Side-chain changes in a minibinder against a bacterial YCII-related domain-containing protein

The starting design was a 64-residue minibinder that laid two helices against a bacterial YCII-related domain-containing protein, covering a target helix, a neighbouring strand and the loops around them. All structures and changes in binding described here were computed, and none was measured.

Target sequence: MRFMVMVKATKESEAGEMPSEELLAAMGAYNQELIDAGIMQAGEGLHPSSRGARVTFSGSSRTVTDGPFAETRELVAGYWIWEVESLEKAIEWVKRCPNPMTGDSDIEIRQIFTAEDFGAEFTPELREQEERQRAQMATGKPQ

Starting design: EEEDTREQLERKLRLYQSFFGMYAYWYGQSIENGQSPRLRRFLLRMAQYDLEQIIETLERLAAQ

Structure prediction before any mutation:
Amino acid sequence: MRFMVMVKATKESEAGEMPSEELLAAMGAYNQELIDAGIMQAGEGLHPSSRGARVTFSGSSRTVTDGPFAETRELVAGYWIWEVESLEKAIEWVKRCPNPMTGDSDIEIRQIFTAEDFGAEFTPELREQEERQRAQMATGKPQ
Amino acid sequence: EEEDTREQLERKLRLYQSFFGMYAYWYGQSIENGQSPRLRRFLLRMAQYDLEQIIETLERLAAQ
């Protein structure tokens, strides 16, 4: 099963505060465990939301709102993609994580769709489109 | 100890490249922000480790 595992932002991370050496060392060791176990499929840190934007869709309207954004605990500071057996296993691994932030923080776990989850609604036409899109991504187009 | 497949090596390569970029960015920020020499050396050692893993992974891919 594949999961998006999101490290939620804090006031400190949104302010651009650099993590301490102790936190970086602890997270580095934890990340190495994930790599060695074959669990980690991807992982990235994100800049604060002040370097981001939202595009709001309403009918034919497209409105751009520059960051920073409110509701800090709903923002993402970093994420992983994991391959694990179950949500219960993902939770067990997350509980072993050092606190990734200087204060109280959250890690959110969400299961990623598989082709099986689309079921009978997955037509031959949609399958062909998805295969073309995957082939384009496999050419390694950066950006 | 487990022998990696080509797909596993390509995944590891991408992961170490991402971590290298992150530590290199934080190193540059530590200079701009006037962070301690101890923190700067730590960030540099972390980037160096990831670079060594990148090179090792590329060598293993070339051997396949």

On the binder's first helix, R11, L15 and S18 followed the target from M40 to E44, while K12, Y16 and F19 gathered around target I35. Further along, Y25 met target H47, and W26 and S30 covered target M18, P19 and L24. The second helix brought R38, L39 and F42 to target E21, and Y49 to target Q32. Each trial was compared with the parent, the best design up to that point.

Trial 1 changed R to G at position 11, Q to V at 29 and S to M at 30, and was predicted to bind far worse. In the parent, these residues had reached target Q41 and M18, but the variant could not be placed reliably. Glycine may have both removed a contact and loosened the helix.

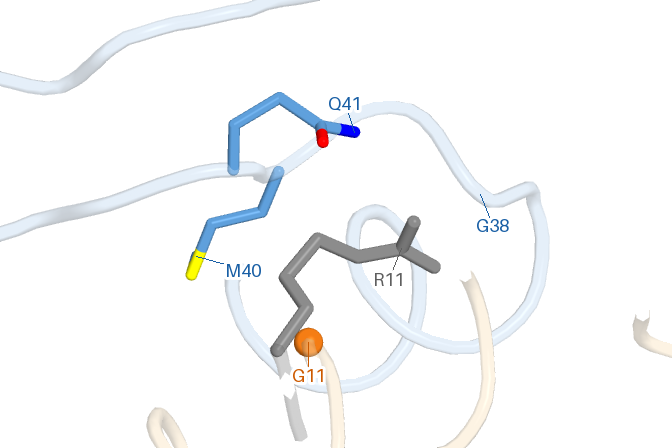
R to G at position 11 is shown near target M40 and Q41, with the old side chain gray, the new residue orange and the target blue. Dashes in these pictures mark polar contacts in a single prediction; the text counts only contacts that most of the models share.

Trial 2, L to K at position 15 and S to Y at 18, was strongly disfavored by the calculation. L15 had rested against target M40 and A42, and S18 had hydrogen-bonded to target E44 and the G43 backbone. No dependable binding mode emerged, plausibly because a charge entered a hydrophobic contact and a bulky ring replaced a small hydroxyl.

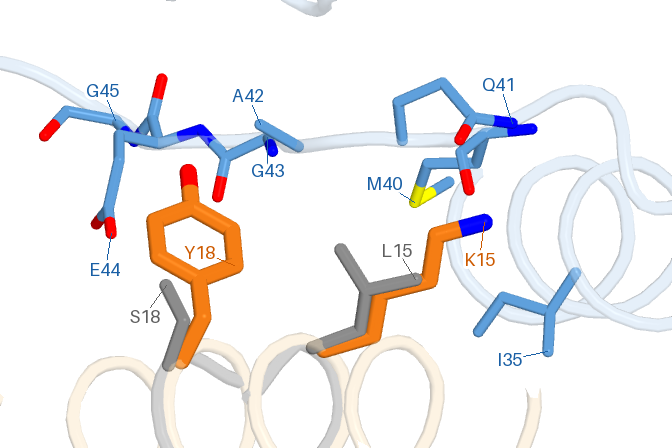
L to K at position 15 and S to Y at 18 are overlaid on the parent's pose beside target I35 and M40 through G45.

In trial 3, R to L at position 11 and F to Y at 19 weakened the modelled interaction. Leucine still touched target Q41. Tyrosine gained a hydrogen bond to target N31 but left target I35, suggesting that a hydroxyl brought little benefit to this partly hydrophobic site.

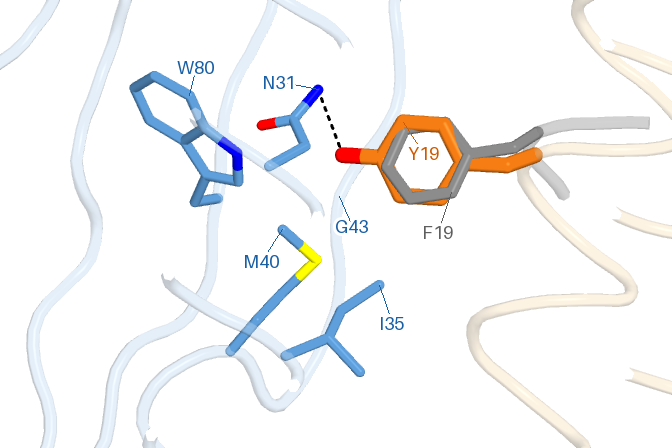
F to Y at position 19 is shown with target N31, I35, M40 and W80.

Trial 4 combined R to F at position 11, Y to F at 25 and R to H at 38, and underperformed greatly in silico. The original residues had contacted target Q41, H47 and E21, respectively. Short, mostly neutral histidine would be a poor salt-bridge partner for E21, but the variant's placement was too uncertain to establish a cause.

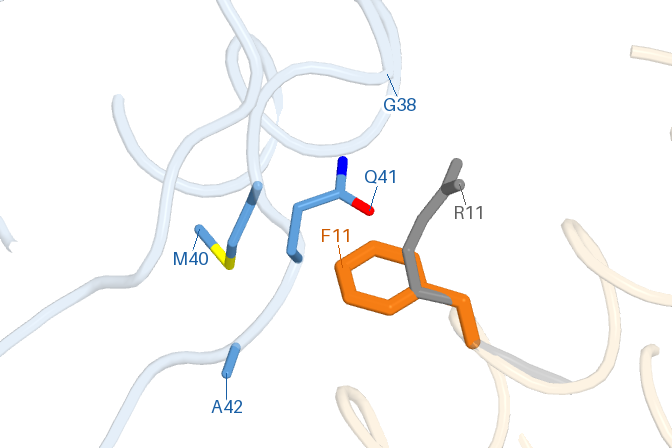
R to F at position 11 is overlaid on the parent's pose near target M40, Q41 and A42.

Trial 5 changed L to I at position 15, F to A at 42 and M to Q at 46, and was predicted to bind far better. I15 kept target M40 and exchanged target A42 for I35 and Q41. Alanine retained only target E21, giving up the ring's contacts with L24 and A25. Q46 hydrogen-bonded to the backbone of target L24, where methionine had only grazed G28, and binder Y23 also reached L24. Removing the ring may have let the helices settle more closely, though no mutation could be credited alone. All three were carried forward.

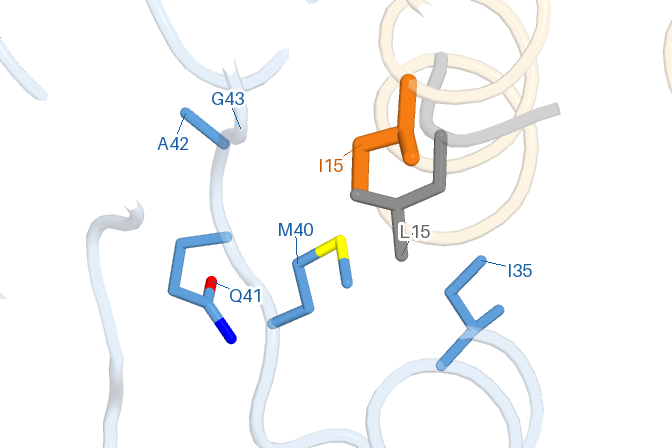
L to I at position 15 is shown among target I35, M40, Q41 and A42.

Trial 6, Q to E at position 29, Q to D at 35 and Q to E at 46, left predicted binding about the same. E29 stayed against target M18, while D35 touched it only lightly. E46 lay against target L24 without the backbone hydrogen bond, which therefore seemed dispensable. The parent was kept.

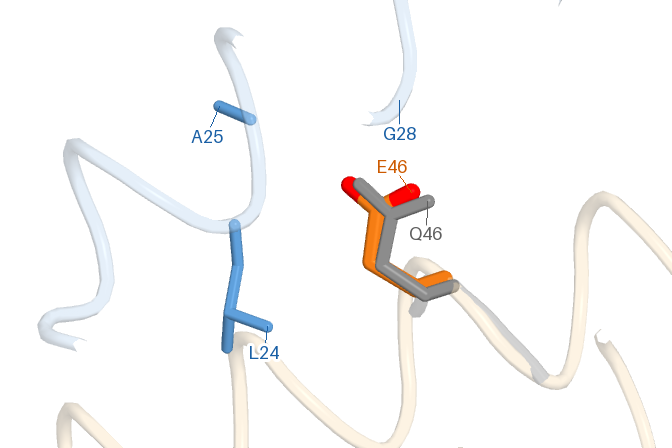
Q to E at position 46 is shown beside target L24, A25 and G28.

With F to I at position 19, N to I at 33 and R to K at 38, the modelled interaction became much weaker in trial 7. Lysine preserved the salt bridge to target E21, and position 33 remained marginal. The likelier cause was I19, which merely brushed target I35, whereas phenylalanine had spanned target N31, M40 and G43.

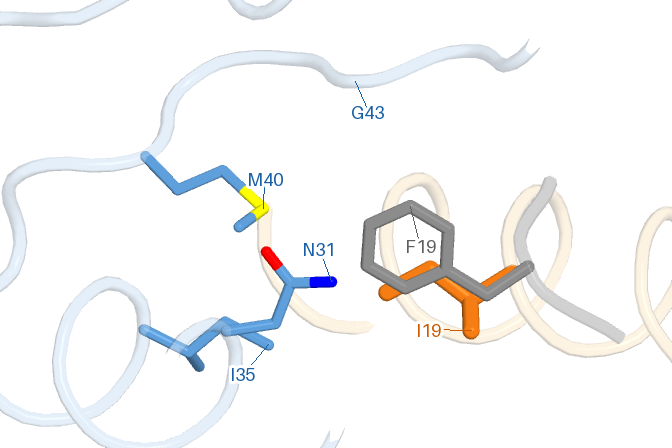
F to I at position 19 is shown with target N31, I35, M40 and G43.

Trial 8 introduced F to W at position 19 and M to H at 22, a pair predicted to be very damaging. Tryptophan hydrogen-bonded to the backbone of target G43, and histidine to target E44. However, binder S18 lost its own bond to G43, and I15 left target I35. The larger rings may have gained their contacts by displacing neighbours.

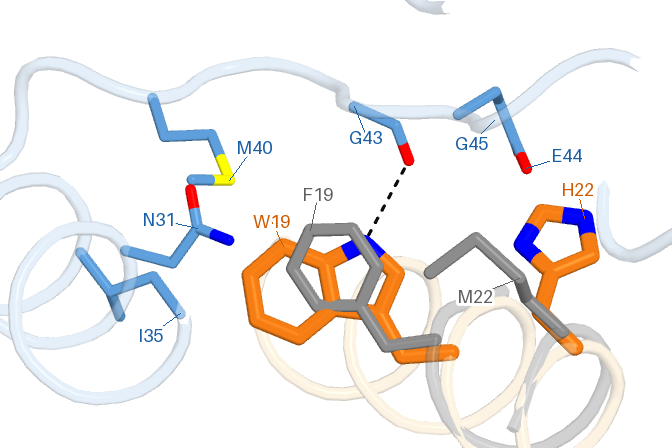
F to W at position 19 and M to H at 22 are shown with target N31, I35, M40, G43 and E44.

The calculation strongly disfavored trial 9's variant.

Trial 9 comprised R to P at position 14, A to L at 42 and L to I at 43, and was predicted to bind far worse. L42 regained target L24, and I43 kept it, but position 14 lost target A138. Proline lacks the backbone hydrogen needed within a helix, so distortion was a plausible cause, as was renewed bulk at 42.

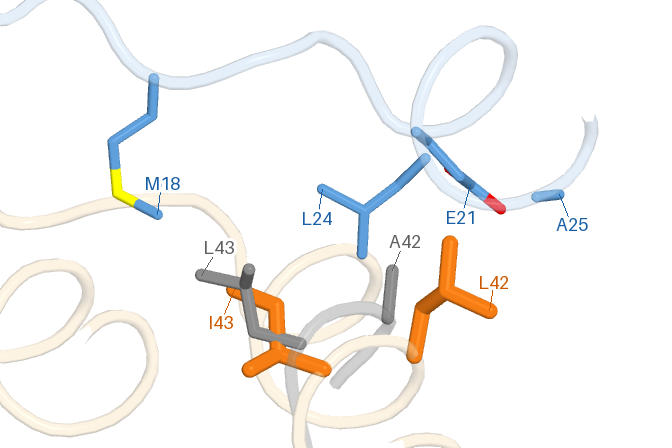
A to L at position 42 and L to I at 43 are shown with target M18, E21, L24 and A25.

Trial 10, R to Q at position 11, W to F at 26 and Q to W at 29, underperformed by a wide margin in silico. Q11 hydrogen-bonded to the target M40 backbone instead of Q41. F26 joined W29 at target M18, abandoning the target P19 and L24 surface that W26 had covered. Binder Y23 also left L24, so exposure of that hydrophobic patch may have been costly.

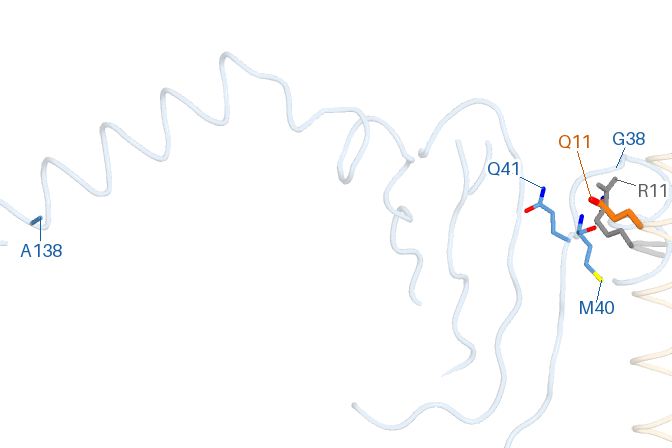
R to Q at position 11 is shown near target M40, Q41 and A138.

In trial 11, Q to M at position 29 and Q to K at 53 were predicted to be tolerated, with no clear gain. The new side chains only skimmed target M18 and Q32, respectively, consistent with peripheral positions. Neither was retained.

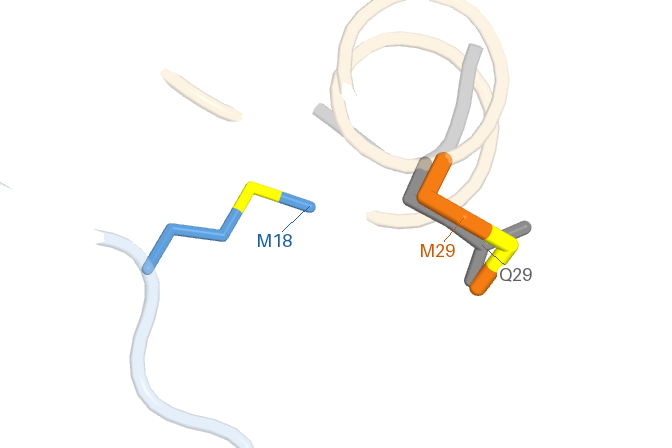
Q to M at position 29 is shown beside target M18.

Trial 12 changed Y to G at position 25, L to I at 43 and Y to D at 49, and roughly matched the parent in silico without replacing it. Position 25 lost target H47 and R51, position 49 lost target Q32, and I43 only grazed target M18 and L24. The contacts did not explain this tolerance.

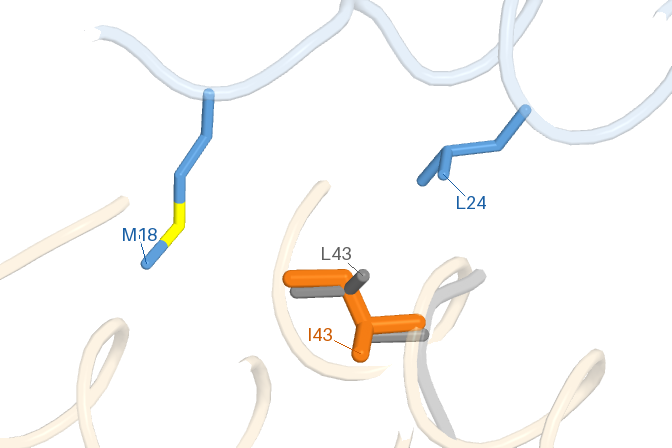
L to I at position 43 is shown with target M18 and L24.

Trial 13, Y to F at position 16 and F to L at 19, was predicted to bind worse. F16 kept target I35 but could not hydrogen-bond to target Q32. L19 scarcely reached target N31, and binder S18 lost its bond to target G43. Hydrophobicity alone apparently did not replace the original shapes and polar contacts.

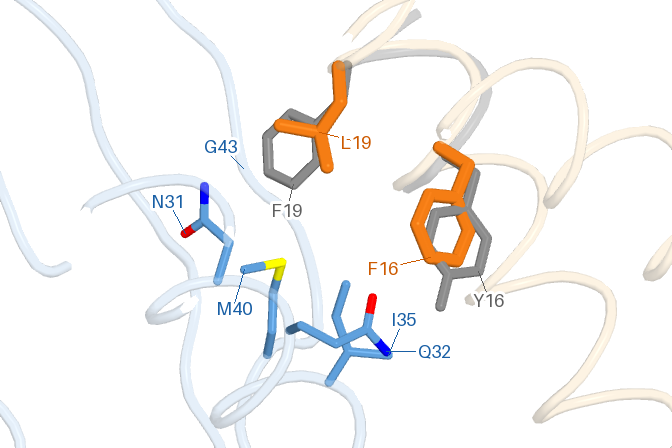
F to L at position 19 and Y to F at 16 are shown with target N31, Q32, I35 and M40.

In trial 14, R to V at position 14 and S to M at 30 were disfavored by the calculation. Valine lost target A138, and methionine, despite its length, touched target M18 less than serine had. Either loss, or valine's low helix propensity, could have contributed.

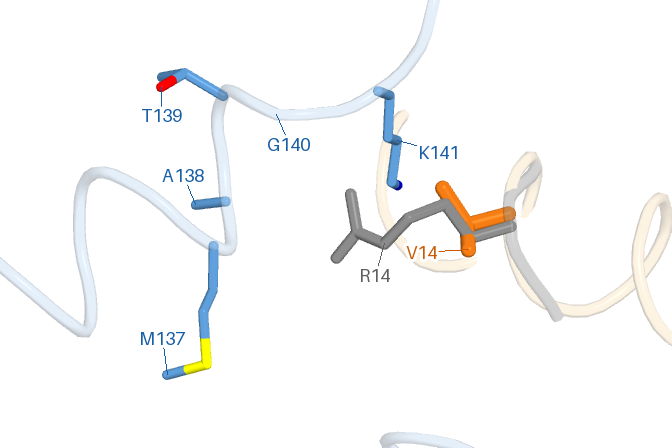
R to V at position 14 is shown beside target M137 through K141.

Trial 15 changed R to V at position 11 and Q to E at 35, and outperformed the parent in silico. V11 lay against target Q41 without arginine's hydrogen bond, and E35, in the binder's loop, kept target M18. These contacts offered no clear reason for the gain. Both mutations were carried forward.

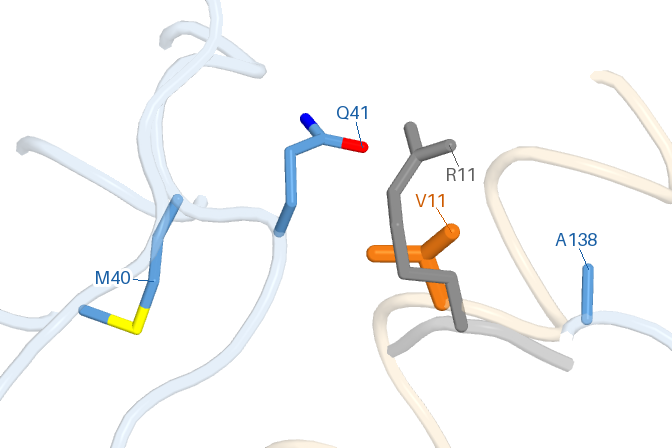
R to V at position 11 is shown with target M40, Q41 and A138.

In trial 16, F to E at position 19, Y to F at 25 and L to H at 39 greatly weakened the modelled interaction. H39 added a hydrogen bond to the target P19 backbone, while F25 lost the one to target R51. E19 made only glancing contact with target N31, I35 and M40, a patch probably ill suited to a charge.

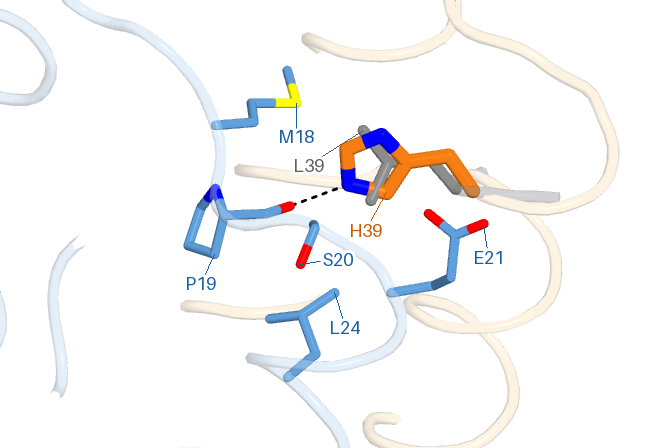
L to H at position 39 is shown with target M18, P19, E21 and L24.

The best design came from trial 15 and was predicted to bind far better than the start. It carried V11, I15, E35, A42 and Q46.

Final design: EEEDTREQLEVKLRIYQSFFGMYAYWYGQSIENGESPRLRRALLRQAQYDLEQIIETLERLAAQ

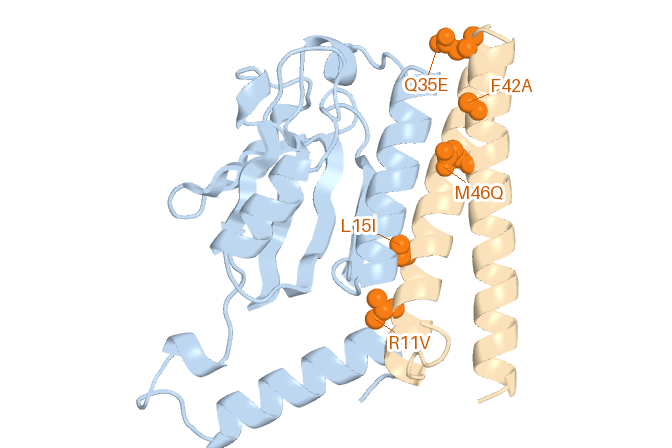
The final complex is shown with the target pale blue, the binder pale orange and the side chains that differ from the start as orange spheres.

Overall, the predictions favored a hydrophobic centre of isoleucine at binder position 15 and phenylalanine at 19, set against target N31, I35 and M40. Every variant replacing F19 fared worse, although each carried other mutations. Around this centre they favored a small hydroxyl at 18 for target G43 and E44, tyrosine at 16 for target Q32, tryptophan at 26 over target P19 and L24, and, less certainly, a positive charge at 38 facing target E21. Compact residues at 11 and 42 accompanied the gains, while positions 29, 49 and 53 could accept change. The calculations argued against charge in the hydrophobic centre, added bulk at 18 or 19, and poor helix formers in place of R14, and an extra hydrogen bond was no guarantee of better predicted binding.